Changes to a minibinder for a Spirochaetota M1 aminopeptidase domain

The target is a peptidase M1 membrane alanine aminopeptidase domain-containing protein from Spirochaetota.

Target sequence: MEKINSILSGIDILISYRKNENVISQKLLGYAEEIIEYYNKTLGFYPYKKLLINPGFKSSFGGYPDRKDKIYLHGVNMFEVKPIEYWKWILSHEIAHIYFGFCIC

Starting binder sequence: MRRRDVSRLSLEEKAEVLEDMEADLGLDGKTADEVFSLARRSGDPRLFAFAAALVFLAEEMGVMGDPEAYERVVRAFRRAMEEVARRRQ

Modelled complex:
């Protein structure tokens, strides 16, 4: 498992990825930075020191927050099966949960 | 009310925040379908951020007793996700 990070306004954004997913992971890292930057500008502060984006362990596709500052991107060969726009949607939704909270109904 | 923990806001306050984002992005008067379509086609992270917040608010509204609003937004979101997942014909 390889990883890359970026620090945005004191937030350590770390994405972990499989071998040969470096280019797509760098694009997603940049995308996460832009989402957080926009939310910080419009909503307020990001409530944690880190954002951890990890490959998931379930075979179904989707995102799942494990903890308030961690996101899993589930699915076997996720970037080979789904286009990057799909993962942009999932990532945006999971980041929104971090700001707006979790509704467990 | 600068630098607030949005998770502690009331539903009404969250809706006001979303209305501000809507105006900032020039999305006044657009339906959820139109918003999700614009986000998908543009790839603009700001539109994705708004779209995600809209889905979250709709989920909360559904819990608070407005299931029709929830169903409309979720249905539009699901259509957008399916369209992205659907590939070559």
């Amino acid at each position: 498992m390889e990883k890359i990070n970026s620090i945005l306004s004191g937030i350590d954004i770390l994405i972990s990825y499989r071998k040969n997913e470096n280019v797509i992971s760098q694009k997603l890292l940049g995308y996460a930075e832009e989402i957080i930057e926009y939310y910080n500008k419009t909503l307020g502060f990001y409530p944690y020191k880190k954002l951890l984006i990890n490959p998931g362990f379930k075979s179904s596709f989707g995102g799942y927050p494990d903890r308030k500052d961690k996101i899993y991107l589930h699915g076997v060969n996720m970037f080979e099966v789904k286009p990057i726009e799909y993962w942009k949607w999932i990532l945006s939704h999971e980041i929104a949960h971090i700001y707006f909270g979790f509704c467990i109904c | 009310m600068r630098r607030r923990d949005v998770s502690r806001l009331s539903l009404e306050e969250k809706a006001e925040v979303l209305e501000d984002m809507e105006a900032d992005l020039g999305l006044d008067g657009k339906t959820a379908d139109e918003v999700f379509s614009l986000a998908r086609r543009s790839g603009d992270p700001r539109l994705f951020a708004f779209a995600a917040a809209l889905v979250f608010l709709a989920e909360e509204m559904g819990v608070m007793g407005d299931p029709e609003a929830y169903e409309r937004v979720v249905r539009a979101f699901r259509r957008a996700m399916e369209e992205v997942a659907r590939r070559r014909q």

All structures and binding effects described here were computed, and none was measured.

After A52G+V63R, the binder was predicted to bind more tightly than the starting design. Both changes lay in its third helix. A52 had rested against target S92 and H93, whereas glycine only grazed them and A96. R63 lay against target C103 instead of C105, and binder A80 gained contact with target W89. Removing a methyl group may have let the helix settle closer, though either change could have been responsible. This variant became the reference, the design to which further changes were made and compared.

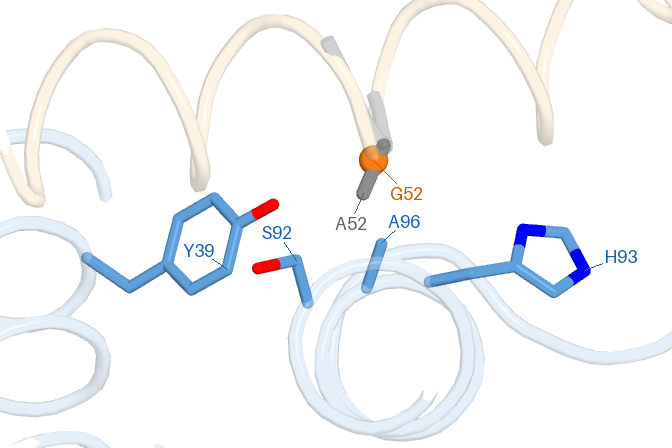
A52G near target Y39, S92, H93 and A96, with the old side chain gray, the new one orange and target residues blue. Here and below, any dashes link polar atoms that lie close in one sampled model; a bond that most other predictions lack is treated as absent in the text.

Once V17P+E59I+E60P+M81F was introduced, the predicted interaction weakened sharply. No reliable bound arrangement emerged, and the reference stayed. Binder V17 had touched target F100, E59 had hydrogen-bonded to target H93 and H97, and M81 had sat against target Y86, W89 and I90. Isoleucine cannot make glutamate's side-chain hydrogen bonds, and proline lacks the backbone NH that a helix relies on, so prolines in the first and third helices may have damaged the fold itself.

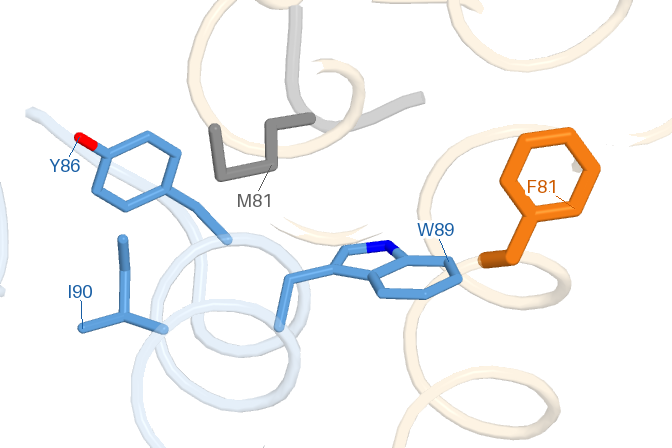
M81F beside target Y86, W89 and I90, with the variant laid onto the earlier design's pose.

Introduced into the binder, S7K+F36D+R46P+F56R gave a far lower expected affinity and was discarded. The complex could not be modelled with confidence. In the reference, binder F36 had met target W89, R46 had met target Y38, and F56 had met target H97, F100 and G101. Charges in place of both phenylalanines plausibly suited these ring-rich surfaces poorly, and R46P added a helical proline. S7K was less suspect, since S7 had bonded to target Y99 through its backbone.

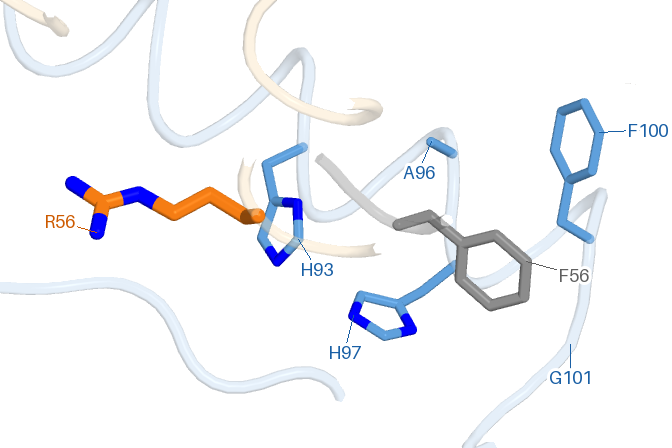
F56R near target H93, H97, F100 and G101, with the variant laid onto the earlier design's pose.

The R40Q+L57V+F77Y+M81L variant showed better predicted binding and became the reference. In the binder's fourth helix, Y77 kept phenylalanine's contact with target W89 and added a hydrogen bond to that residue's backbone, while L81 preserved the contacts with target Y86, W89 and I90. Binder A39 and V84 also came against W89. Q40 only brushed it, and V57 had no consistent target partner. The tyrosine hydroxyl was an attractive explanation, but it was not tested alone.

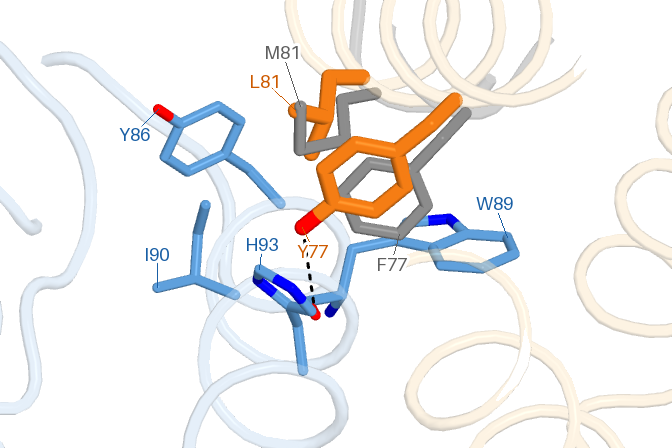
M81L and F77Y with target Y86, W89, I90 and H93.

In this binder, M21I+D24G+L25M+L81T greatly reduced predicted binding and was not kept. Its placement on the target was uncertain. M21, D24 and L25 had formed the face of the first helix that met target Y38, with M21 also reaching target Y39. Glycine and branched isoleucine may have loosened or reshaped that face, while threonine at 81 offered a shorter, more polar side chain to the hydrophobic patch around target W89.

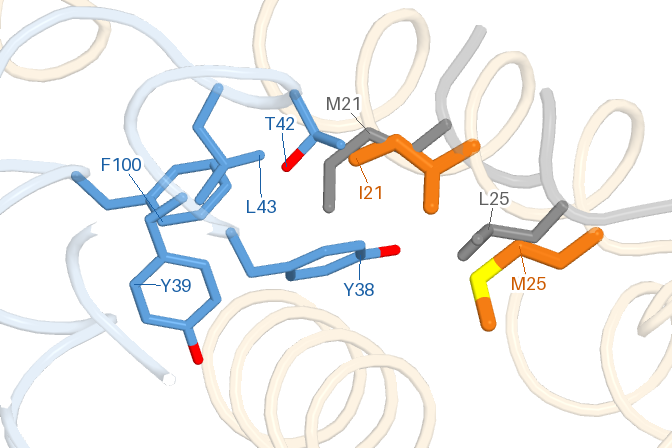
M21I and L25M with target Y38, Y39, T42, L43 and F100.

V84A made a better binder by prediction. Near the end of the fourth helix, valine had touched target E85, Y86 and W89. Alanine kept E85 and Y86 but gave up W89, and binder F48 gained contact with target K88. Because this change came alone, the gain belonged to it. The smaller side chain, which also favors a helix more than valine does, probably allowed a closer fit. A84 was carried into the new reference.

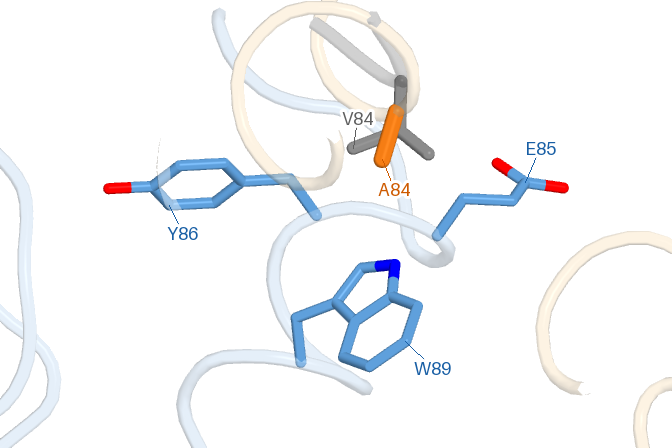
V84A beside target E85, Y86 and W89.

After R3Y+L25D+F48L+R87K, the binder was expected to bind far more loosely, so the reference stood. No convincing complex was found. Binder F48 had spanned target Y31, K88 and W89, an area leucine would probably cover less well, and L25D put a charge where leucine had met the ring of target Y38. The loop changes may also have mattered, since R3 had touched target L43 and G44, and R87 had skimmed target P83.

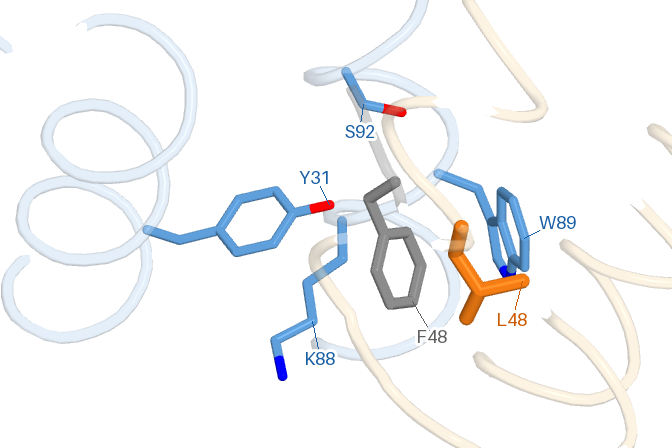
F48L among target Y31, K88, W89 and S92, with the variant laid onto the earlier design's pose.

Once V6F+Y77M was introduced, the modelled interaction became much weaker, and both changes were dropped. Binder F6 still touched target L43 and F100, but nearby R3 and D5 lost their contacts with target L43 and F45, and binder K14 lost its hydrogen bond to the backbone of F100. The larger ring may have displaced the binder's N-terminal loop. Meanwhile M77 still lay against target W89 but could not make tyrosine's hydrogen bond.

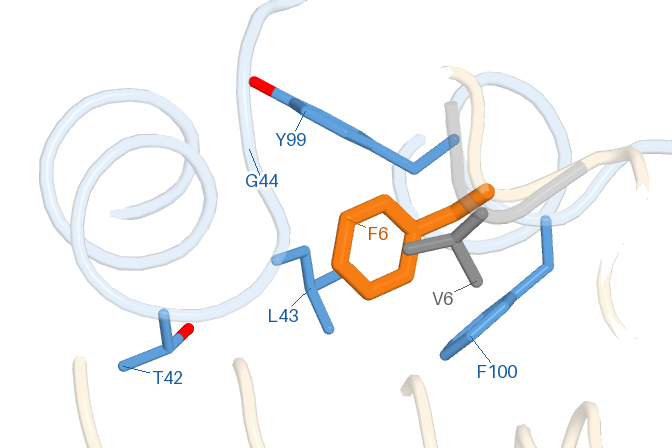
V6F near target T42, L43, G44, Y99 and F100.

L25F, introduced alone, severely compromised the predicted affinity and was rejected. Leucine at this first-helix position had rested on target Y38, and with phenylalanine the binder had no dependable placement. An aromatic ring might seem a natural partner for tyrosine, but this site apparently needed leucine's shape as well as its hydrophobicity. That reading also fitted the earlier variants containing M25 and D25, although those carried other changes.

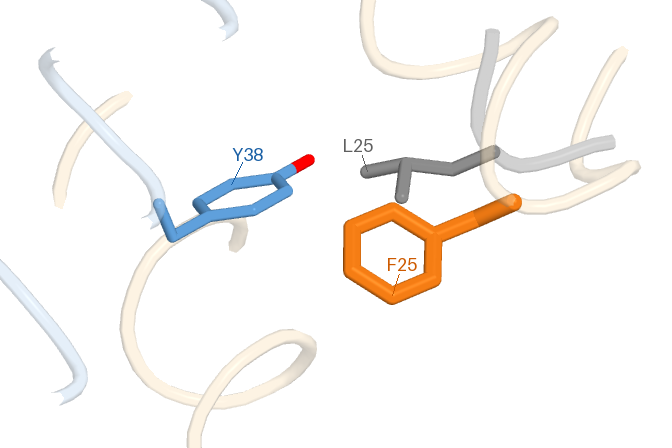
L25F next to target Y38.

The F56Y+E60K+R63V+A85R variant showed much poorer predicted binding and was set aside. Binder Y56 kept its contacts and added hydrogen bonds to the backbone of target F100 and G101, and binder E59 gained one to target H97. However, positions 60 and 63 both left target C103, and R85 found no stable partner. Binder A39 and Q40 lost their hold on target W89, although V55 reached it. New hydrogen bonds thus did not guarantee a better design when contacts shifted elsewhere.

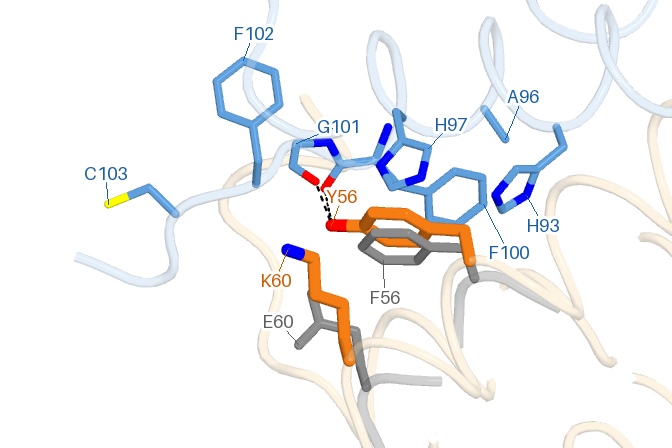
F56Y and E60K near target H97, F100, G101, F102 and C103.

In this binder, R63V+Y77F+L81M+A84V reduced predicted binding, leaving the reference in place. Each change restored a starting residue, and each restored residue touched the same target partners as the one it replaced. The clear loss was the hydrogen bond from binder position 77 to the backbone of target W89. The result fitted a role for that bond and the earlier advantage of alanine at 84, without separating them.

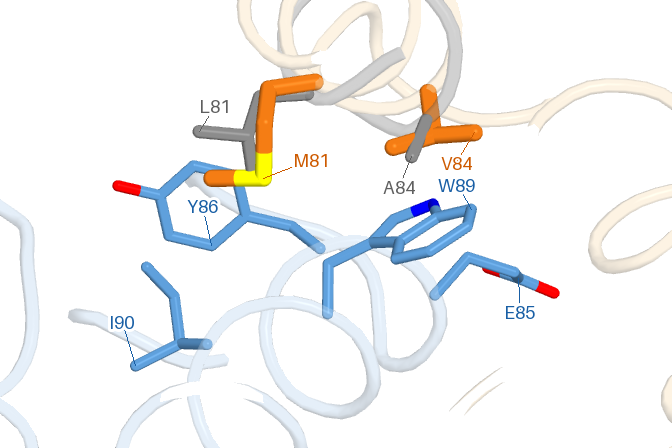
A84V and L81M with target E85, Y86, W89 and I90.

A84L made a worse binder by prediction and was not adopted. Leucine still touched target E85 and Y86, but binder A80 lost target W89, L81 lost target I90, and the more distant M21 lost target Y38. The extra bulk seemed to prop the binder away from the surface. With valine and leucine both faring worse than alanine, position 84 appeared to have little room.

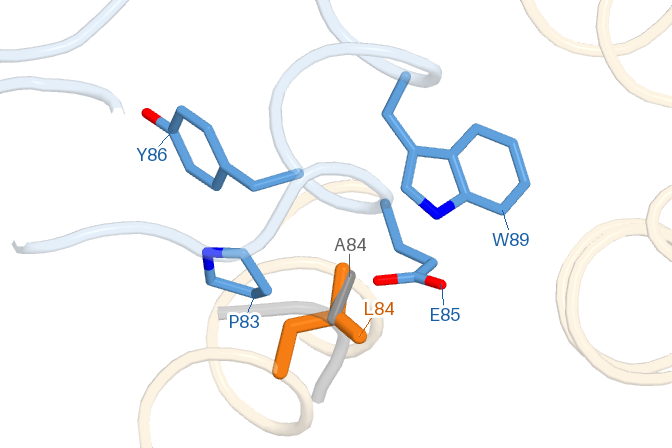
A84L near target P83, E85, Y86 and W89.

After F48Y+E60Q+A80I+L81M, the binder was expected to bind about as before, and the reference was retained. Y48 covered target Y31, K88 and W89 as phenylalanine had, though the backbone hydrogen bond to target S92 became a simple contact. I80 and M81 kept their partners, and Q60 moved from target C103 to I104. Binder M21, D24 and R63 lost interactions with target Y39, Y38 and C103, respectively. Preserving the aromatic and hydrophobic character around W89 may explain the tolerance.

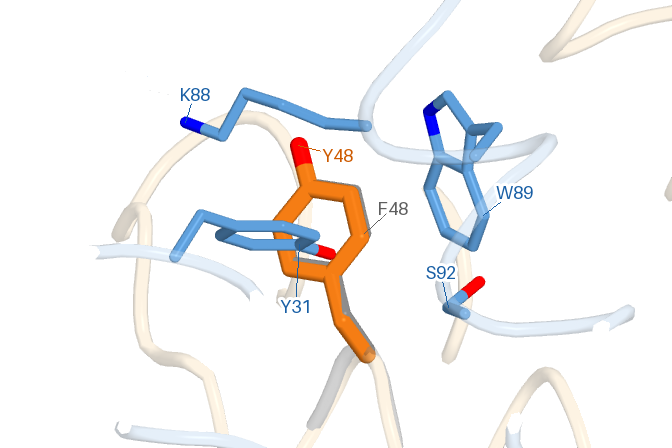
F48Y among target Y31, K88, W89 and S92.

Once R4A+F36L+F56M+R63K was introduced, the predicted interaction persisted essentially unaltered, and the changes were not kept. Binder L36 still met target W89, while M56 kept target H97 and F100 and traded G101 for H93 and A96. A4 lost a backbone hydrogen bond to target L43, and K63 left target C103. Small exchanges followed elsewhere, with binder S7 gaining target F100 as K14 lost contact with it. Neither 36 nor 56 seemed to require a ring.

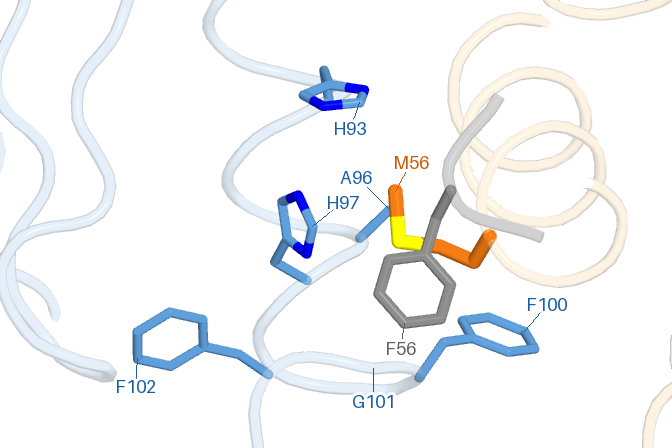
F56M near target H93, A96, H97, F100 and G101.

Introduced into the binder, D5R+L11V+F56S+R72E gave an improved predicted affinity, and this variant became the reference. S56 replaced phenylalanine's broad contact with a hydrogen bond to target H97, and the binder shifted on the target. Binder V17 gained target L43, M21 gained target T42, and the backbone of A53 bonded to target Y39. The N-terminal loop let go of target L43, F45 and F100 at positions 3, 5 and 6, with R5 just grazing target C103. V11 and E72 made no lasting target contact. A smaller residue at 56 may have allowed the helices to reseat, but no variant isolated it.

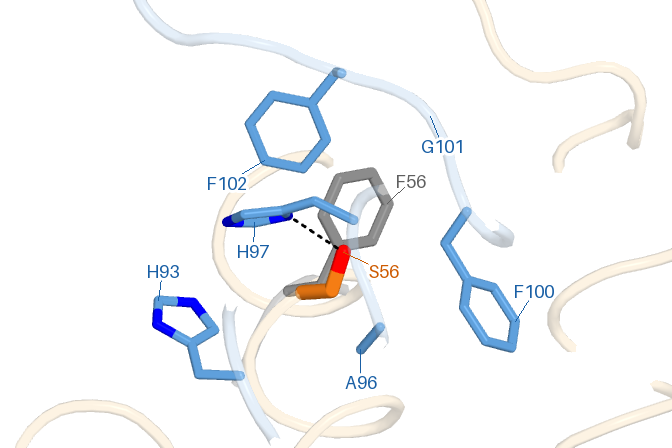
F56S near target H93, A96, H97 and F100.

The D33L variant showed far poorer predicted binding and was discarded. Aspartate at this second-helix position had no persistent target contact, yet with leucine no trustworthy complex emerged. The contacts did not explain the result. Aspartate often stabilizes the start of a helix, so an effect on the binder's own structure was one possibility.

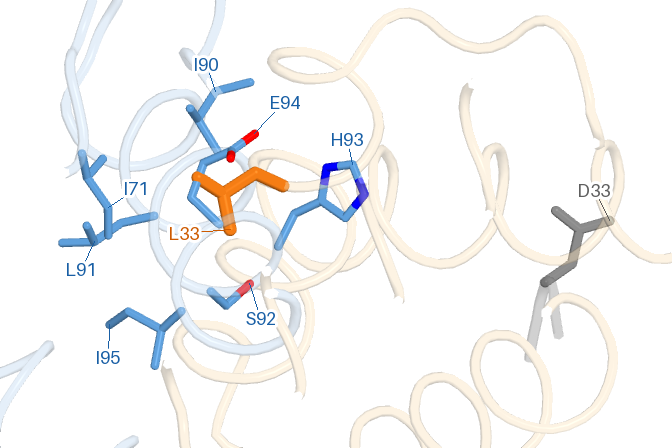
D33L with target I90, L91, S92, H93 and E94, with the variant laid onto the earlier design's pose.

In this binder, E22A did not appreciably alter predicted binding, and the reference remained. Neither residue at this first-helix position engaged the target. Binder V6, S7 and S56 gained interactions with target F100, Y99 and A96, respectively, while V17, M21 and D24 lost theirs with target L43, T42 and Y38. These exchanges apparently balanced.

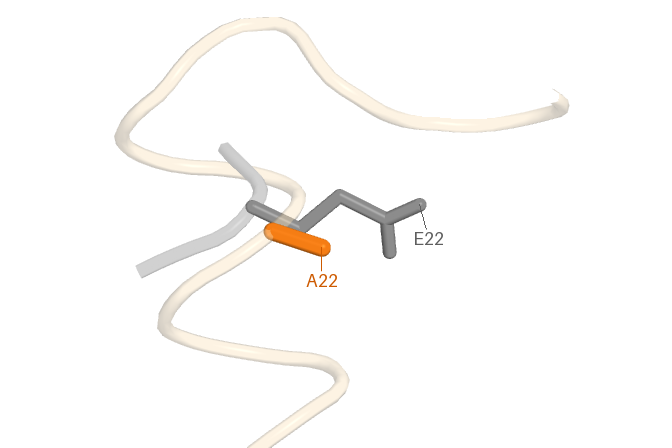
E22A, with no target residue close enough to be drawn.

The best design overall was the one completed by D5R+L11V+F56S+R72E, which also carried A52G+V63R, R40Q+L57V+F77Y+M81L and V84A. It was predicted to bind far better than the starting design, with a confidently modelled interface.

Final binder sequence: MRRRRVSRLSVEEKAEVLEDMEADLGLDGKTADEVFSLAQRSGDPRLFAFAGALVSVAEEMGRMGDPEAYEEVVRAYRRALEEAARRRQ

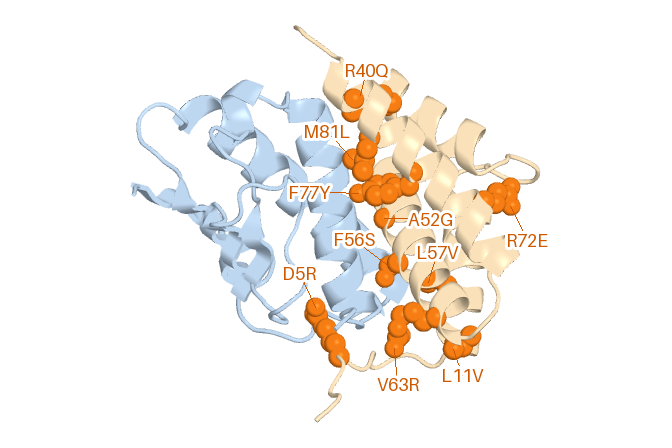
The whole final complex, with the target pale blue, the binder pale orange and side chains that differ from the start shown as orange spheres.

Taken together, the predictions favored a binder that surrounded target W89, using hydrophobic residues at 36, 39, 51, 80 and 81, an aromatic ring at 48, and hydrogen bonds from Q40 and Y77. Leucine or methionine suited 81, and alanine was preferred at 84, against target E85 and Y86. Along target Y38, Y39, T42, L43 and F100, they favored the nonpolar surface of binder L9, V17, M21, L25 and A49, supported by hydrogen bonds from D24 to Y38 and K14 to the backbone of F100. Target H93 and H97 were matched by polar E59 and S56, with glycine nearby at 52, although these preferences came from combined changes.

The clearest things to avoid, each predicted from a single change, were extra bulk at binder position 84, phenylalanine at 25 and leucine at 33. Less certainly, the predictions argued against helical prolines, charges in place of hydrophobic contacts, a large ring at 6 and loss of the hydroxyl at 77.